The surface this binder covers is mostly helical, with a short loop at one edge. Its middle is greasy, and acidic side chains are scattered around it. The target is a NifU family protein from a Deltaproteobacteria bacterium, and the binder is a nanobody whose three CDR loops do nearly all the touching. Nothing here has been tested at the bench: the structures and the effects on binding are all a model's predictions.

Target, NifU family protein: MEAVQEILDDMVRPALQGDGGDITLLRIEGPDVYVRLVGACSTCPSSIMTMKMGVEALLREEFPQMRELIQVD
Starting binder, nanobody: QVQLVESGGGLVQAGGSLRLSCAASGFTISLFTPYWYRQAPGKEREWVAAITSRRGHTRYADSVKGRFTISRDNAKNTVYLQMNSLKPEDTAVYYCNVRRMPSASLILRYWGQGTQVTVSA

Backbone model:
Amino acid sequence: MEAVQEILDDMVRPALQGDGGDITLLRIEGPDVYVRLVGACSTCPSSIMTMKMGVEALLREEFPQMRELIQVD
Amino acid sequence: QVQLVESGGGLVQAGGSLRLSCAASGFTISLFTPYWYRQAPGKEREWVAAITSRRGHTRYADSVKGRFTISRDNAKNTVYLQMNSLKPEDTAVYYCNVRRMPSASLILRYWGQGTQVTVSA
């Protein structure tokens, strides 16, 4: 939990906030990480999907044991 | 023009110490999160250490915890790995890597060429 939150705060949130969005860590269940993603247009699915894909790619490099990043609206 | 150059590797007796340096040019290392990796002959590259860019919190692989220390000097645009109590199993090519996420759709990664560390029994 703490290591995931640290990476989100250090590297991910500044990037998302620069694009007009943000991310909140909700919980970790086994190999899965649950987050809430907000984009510049919170109802734009393609914007949210792009953010999710980028964040998931970074987290897999940081934590190879992670299976899936799960967006909760 | 972007470059990472590792130095400080060499041959050392077991129990000895080495300090690796990773000097950045063409970019500001304080904007990136630094990592050290190593690759022993015939093995996959493994993560060794990381230090967060904003708060400077450090993380280490279990195999090196307590013996290695990652640090950085932003004024010198350089990342360090202090390796103490070296063991023969620490023998590897050590790589400096930095990562930055400038936007939601881009991850920048730069790798150094590596520096050899050999620990004799």

Binder residues are numbered straight along the chain shown, not by an antibody scheme. In the starting model, the greasy patch (target V12, A15, G54, V55, A57 and L58) receives binder M101 and I107 from CDR3. Target E61 and E62 face binder R59, R99 and R109, with Y35 also on E62. Target E6 and D10 face CDR2 residues T52, S53, R54 and H57, and T33 of CDR1 reaches D10 and M11. This design is the first incumbent.

The first mutant carries Y35->S and M101->Q, and it behaves in the prediction as a compromised binder. In the incumbent, Y35 hydrogen-bonds to and packs against target E62, while M101 sits on V12, A15, G54 and V55. The model can't place either new side chain with confidence, so no new contacts can be read. A likely reason is that polar Q suits the greasy patch less well than M, though the pair doesn't show which edit costs more. The incumbent stays.

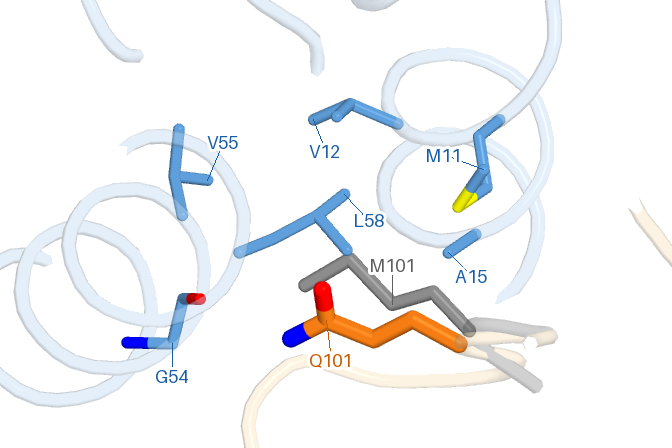
Close-up of M101->Q laid onto the earlier design's pose, with the old side chain in gray, the new one in orange and target residues M11, V12, A15, G54, V55 and L58 in blue. Dashes in these pictures mark polar contacts in a single prediction; the text goes by what most predictions agree on, which may be fewer bonds.

The next mutant has one edit in CDR3, P102->E. It yields a binder predicted to grip the target more firmly than the incumbent does. The contacts don't say why: P102 only grazes target A15, and E102 does the same. The model even drops two neighboring contacts, the A104 backbone hydrogen bond to D19 and the packing of I107 on A57. The edit is carried forward.

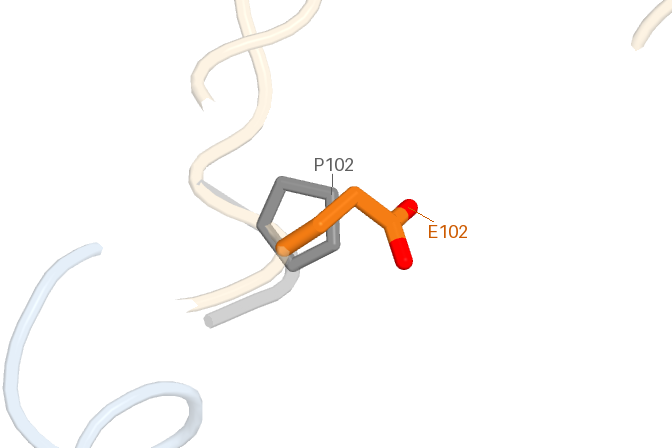
Close-up of P102->E, where no target residue is close enough to be drawn.

Next come R59->L in CDR2 and I107->V in CDR3. What they are predicted to do to binding is weaken it, and by a large margin. R59 forms a salt bridge with target E62, and I107 packs on L58. Neither replacement gets a trustworthy placement. L carries no charge to pair with E62, which probably accounts for part of the loss, but the smaller V107 arrives at the same time and its share is unknown. Both edits are dropped.

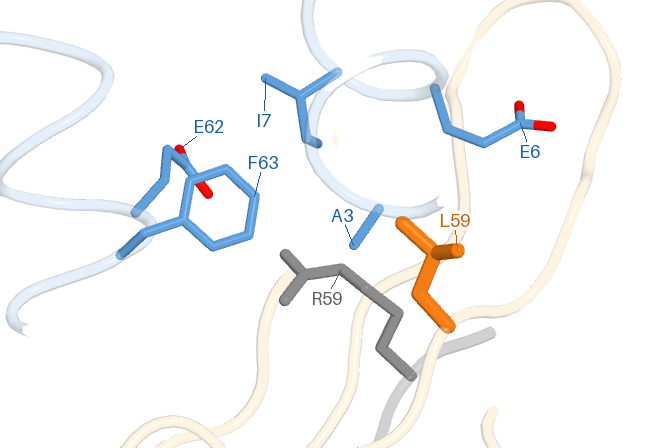
Close-up of R59->L, with target residues A3, E6, I7, E62 and F63.

The next mutant pairs H57->Y in CDR2 with S105->R in CDR3. If the binder undergoes both, its complex with the target is expected to form more readily. H57 hydrogen-bonds to and packs on target E6; Y57 gives up that hydrogen bond and packs on A3 and E6. S105 has no steady contact, whereas R105 packs on T50. Nearby, T52 gains a hydrogen bond to E6, R55 a salt bridge to E6, and M101 packing on G54. Larger side chains offering more surface may explain the gain, but the two edits can't be separated. Both join the incumbent.

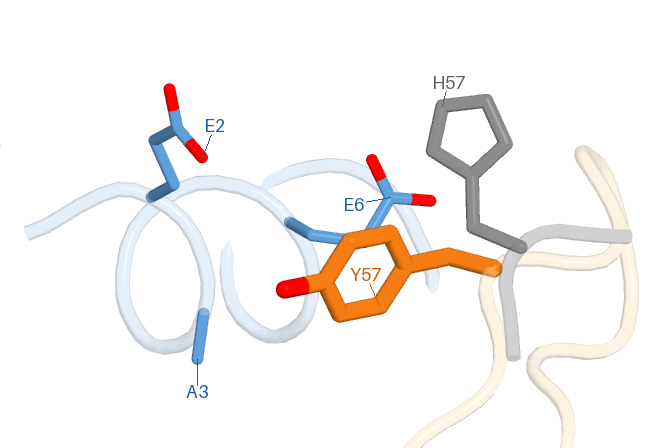
Close-up of H57->Y, with target residues E2, A3 and E6.

Now Y35->H is tried alone. Predicted affinity stays about the same. H35 keeps both the hydrogen bond to and the packing on target E62. Around it, T33 turns to E62 and W47 packs on P64, while T52 and S53 let go of D10. The even result may reflect that H, like Y, is an aromatic ring that can hydrogen-bond. The incumbent keeps Y35.

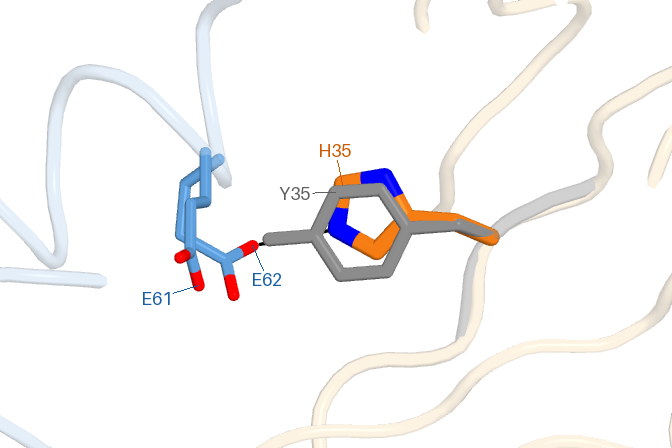
Close-up of Y35->H, with the old binder laid onto the new pose and target residues E61 and E62.

Next, S53->G in CDR2 and R99->K in CDR3 are evaluated together. This binder is predicted to bind much more weakly than the incumbent. K99 keeps the salt bridges to target E61 and E62 that R99 makes. G53 keeps the backbone hydrogen bond to D10 but, having no side chain, loses the second one that S53 made. T52 also loses its hydrogen bond to E6, and R54 and M101 each lose some packing. The contacts point toward position 53 as the weak spot, but this pair can't prove it. Neither edit is kept.

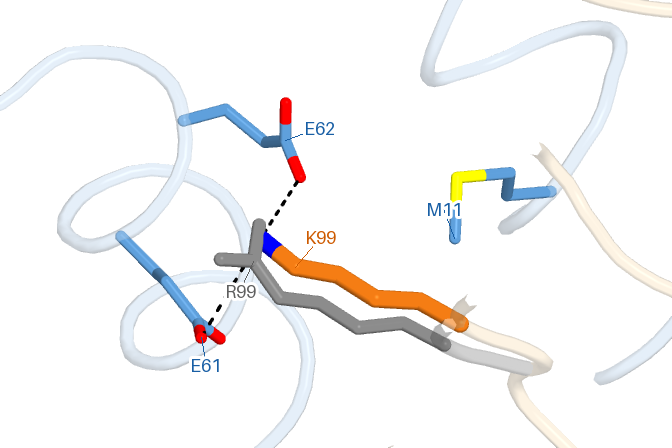
Close-up of R99->K, with target residues M11, E61 and E62.

S53 is changed again, this time S53->Y with R109->Y. The mutant behaves in the prediction as a compromised binder. Y53 keeps the backbone hydrogen bond to target D10 and packs on D10 and M11, so this site gains surface. R109, however, holds a salt bridge to E61, and Y109 makes no steady contact. T52 loses its hydrogen bond to E6, and M101 its packing on L58. The missing charge opposite E61 is a plausible cause, though Y53 may share the blame. The incumbent stands.

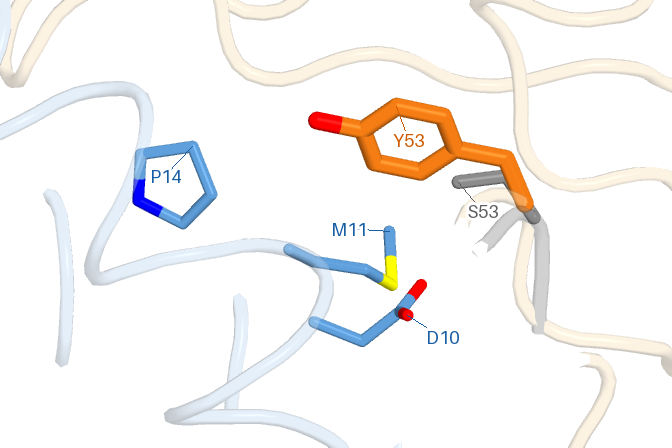
Close-up of S53->Y, with target residues D10, M11 and P14.

Two edits seen before now meet: Y35->H and R99->K. Together they yield a binder that, by prediction, grips the target more firmly than the incumbent. H35 again holds E62 by hydrogen bond and packing. K99 packs on E61 and keeps its salt bridge there, but gives up the one to E62 that R99 had. Since Y35->H alone made little difference, R99->K seems to help once H35 is present; the contact list, slightly shorter, doesn't explain how. Both edits are carried forward.

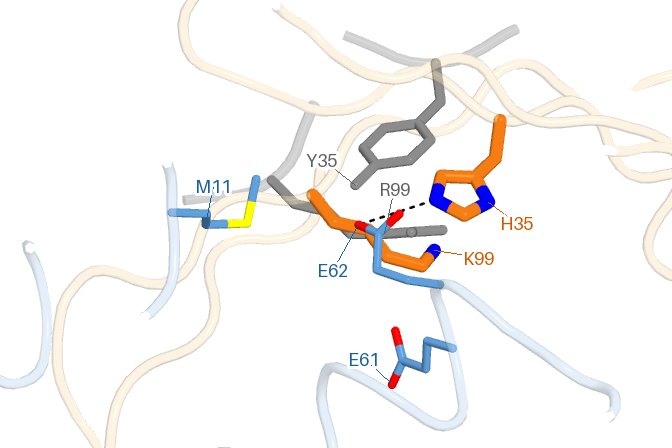
Close-up of R99->K and Y35->H, with target residues M11, E61 and E62.

The next mutant changes CDR1 twice, L31->E and P34->S. What these edits are predicted to do to binding is weaken it severely. L31 only brushes target M11, and E31 has no steady contact; position 34 touches nothing before or after. One possible reason is that E31 adds negative charge near an already acidic surface, but the contacts themselves show little. The incumbent keeps L31 and P34.

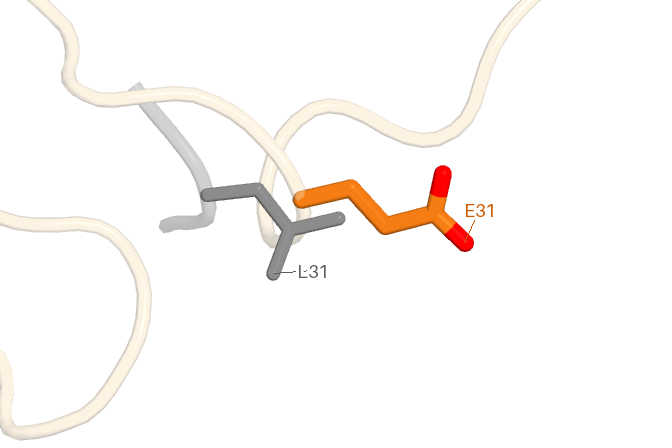
Close-up of L31->E, where no target residue is close enough to be drawn.

In CDR3, R100->Y is tried alone. If the binder undergoes it, its complex with the target is expected to form less readily. R100 merely grazes target M11, and Y100 loses even that. More telling, the salt bridges from R59 to E62 and from K99 to E61 vanish from the model, while T33 and R54 pick up some packing. Losing a positive charge beside so many acids is a reasonable explanation. R100 stays.

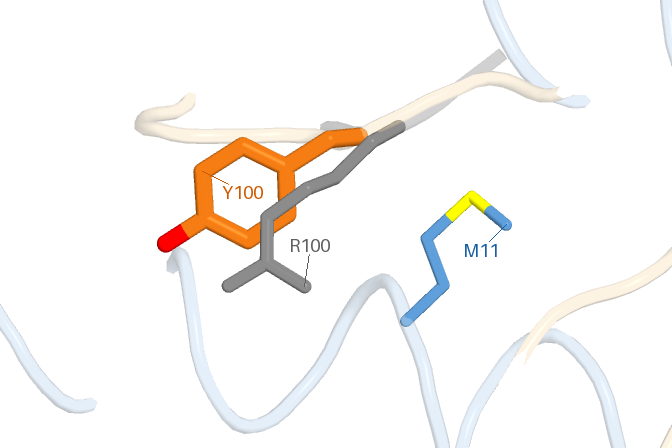
Close-up of R100->Y, with target residue M11.

The same edit returns with a partner: P34->S plus R100->Y. Predicted affinity goes down again. Y100 now grazes M11 much as R100 does, and S34, like P34, touches nothing. K99 loses its salt bridge to E61 once more, though R59 keeps its own to E62. The repeated drop fits the idea that position 100 favors positive charge over an aromatic ring. Neither edit is kept.

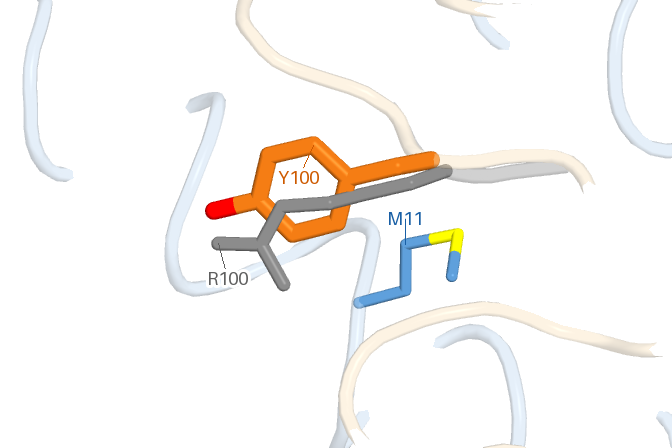
Close-up of R100->Y in the mutant that also carries P34->S, with target residue M11.

Position 99 is tested directly with K99->N. This binder is predicted to bind more weakly than the incumbent. K99 packs on target E61 and forms a salt bridge with it; N99 only skims M11, E61 and E62. N is shorter and uncharged, so it can't replace that salt bridge, which probably explains the drop. K99 stays.

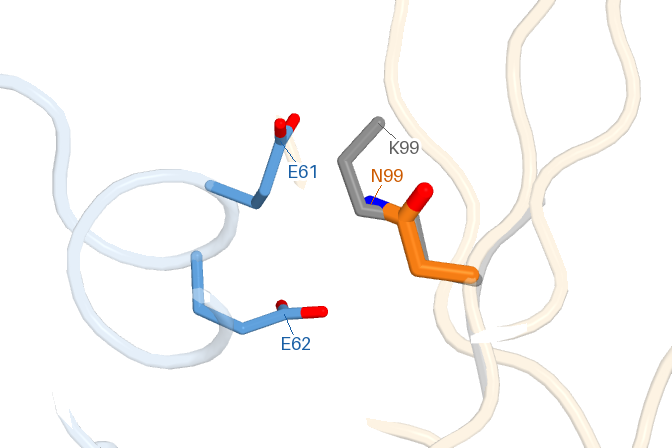
Close-up of K99->N, with target residues E61 and E62.

In CDR2, T52->A and R54->H go in together. The mutant behaves in the prediction as a compromised binder. T52 packs on target A3, E6 and I7 and hydrogen-bonds to E6; A52 packs only on D10. R54 pairs a backbone hydrogen bond to E6 with a salt bridge to D10; H54 makes backbone and side-chain hydrogen bonds to D10 instead. R55, Y57 and R59 each lose some packing too. A can't supply T's side-chain hydrogen bond, a likely part of the cost, but the two edits aren't separated. The incumbent is unchanged.

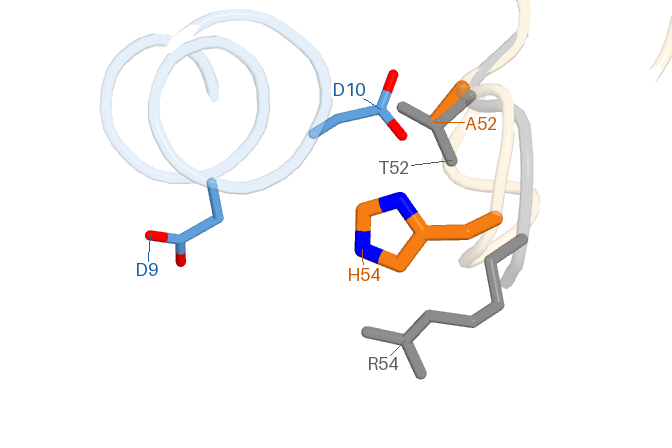
Close-up of T52->A and R54->H, with the old binder laid onto the new pose and target residues D9 and D10.

Back in CDR1, I29->F is combined with P34->S. Together they yield a binder predicted to grip the target more firmly than the incumbent. Neither position has a steady target contact before or after. The one listed change is that T33 shifts its packing from target M11 to I7, too little to explain the result. An effect on the shape of the loop is possible but not shown. Both edits are carried forward.

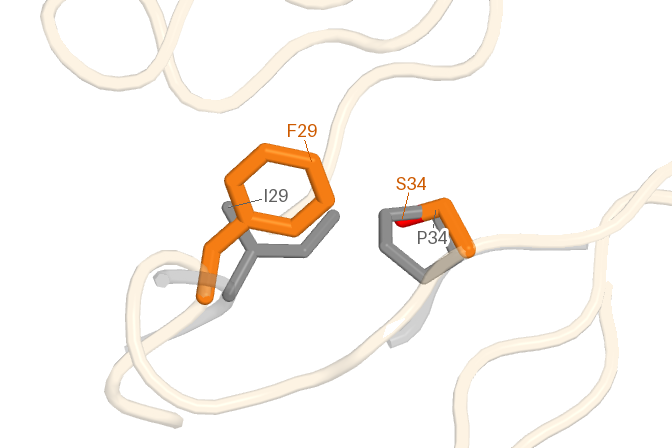
Close-up of I29->F and P34->S, where no target residue is close enough to be drawn.

The next mutant enlarges a small CDR3 residue, A104->V. What this is predicted to do to binding is leave it about as it is. A104 packs on target T50 and M51; V104 keeps M51 and trades T50 for L16. R100 gains packing on M11, while M101 loses M11 and V55. These gains and losses may roughly cancel. The incumbent keeps A104.

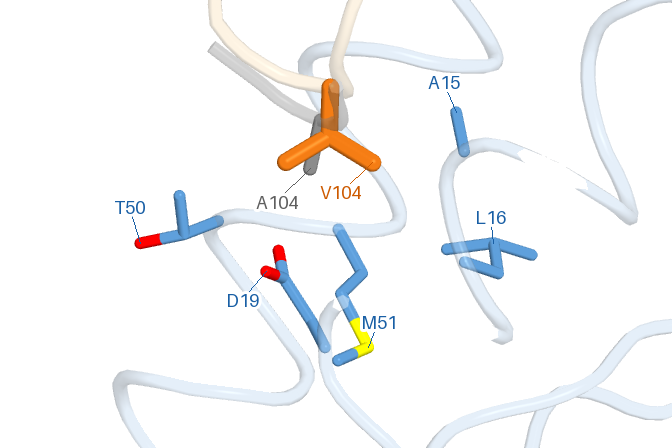
Close-up of A104->V, with target residues A15, L16, D19, T50 and M51.

Next, T33->I in CDR1 joins Y57->R in CDR2. If the binder undergoes both, its complex with the target is expected to form far less readily. R57 gains salt bridges to target E2 and E6 but loses Y57's packing on E2 and A3. I33 packs on M11 and can't make T33's side-chain hydrogen bond to E62. W47 lets go of P64, and T52 loses its hydrogen bond to E6. The new salt bridges evidently don't make up for the rest, though which edit does the harm is unresolved. Neither is kept.

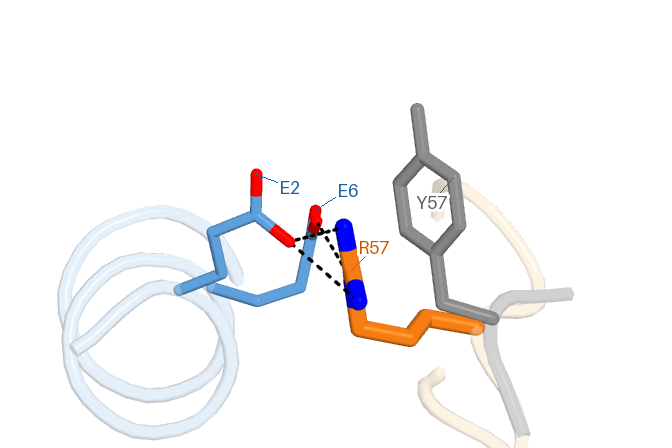
Close-up of Y57->R, with the old binder laid onto the new pose and target residues E2 and E6.

The overall best is therefore the incumbent carrying I29->F, P34->S, Y35->H, H57->Y, R99->K, P102->E and S105->R, predicted to bind far better than the start.

Final binder: QVQLVESGGGLVQAGGSLRLSCAASGFTFSLFTSHWYRQAPGKEREWVAAITSRRGYTRYADSVKGRFTISRDNAKNTVYLQMNSLKPEDTAVYYCNVKRMESARLILRYWGQGTQVTVSA

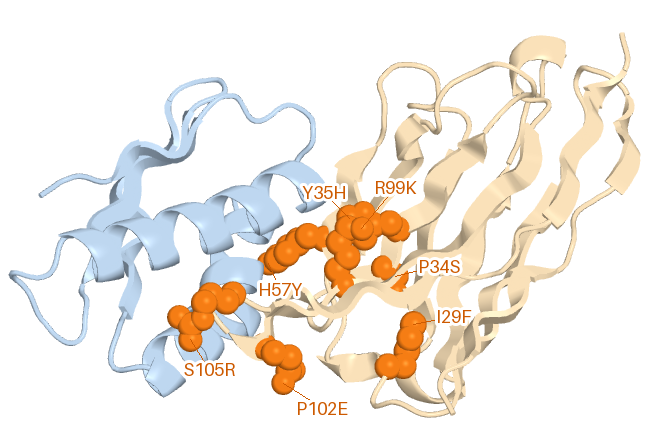
The whole final complex, with the target in pale blue, the binder in pale orange and the side chains that differ from the start as orange spheres.

The predictions favor a binder that meets this target's acids with positive charge and its greasy patch with greasy side chains. Opposite E61 and E62, they favor K at 99 and R at 59 and 109; uncharged N99 falls on its own, while the losses at 59 and 109 come with partner edits. R100 is worth keeping despite its faint contact. M101 and I107 fill the patch, and position 104 accepts A or V. Near E6 and D10, T52, S53 and R54 look worth preserving, and position 57 seems to want an aromatic ring more than another charge, though every test of these four was paired. T33 and H35 both hold E62 by hydrogen bonds. The things to avoid are stripping positive charge near the acids, putting a polar side chain into the greasy patch and, probably, adding negative charge at 31. E102 shows that negative charge isn't bad everywhere, and the gain from F29 with S34 is a reminder that contacts alone don't explain every prediction.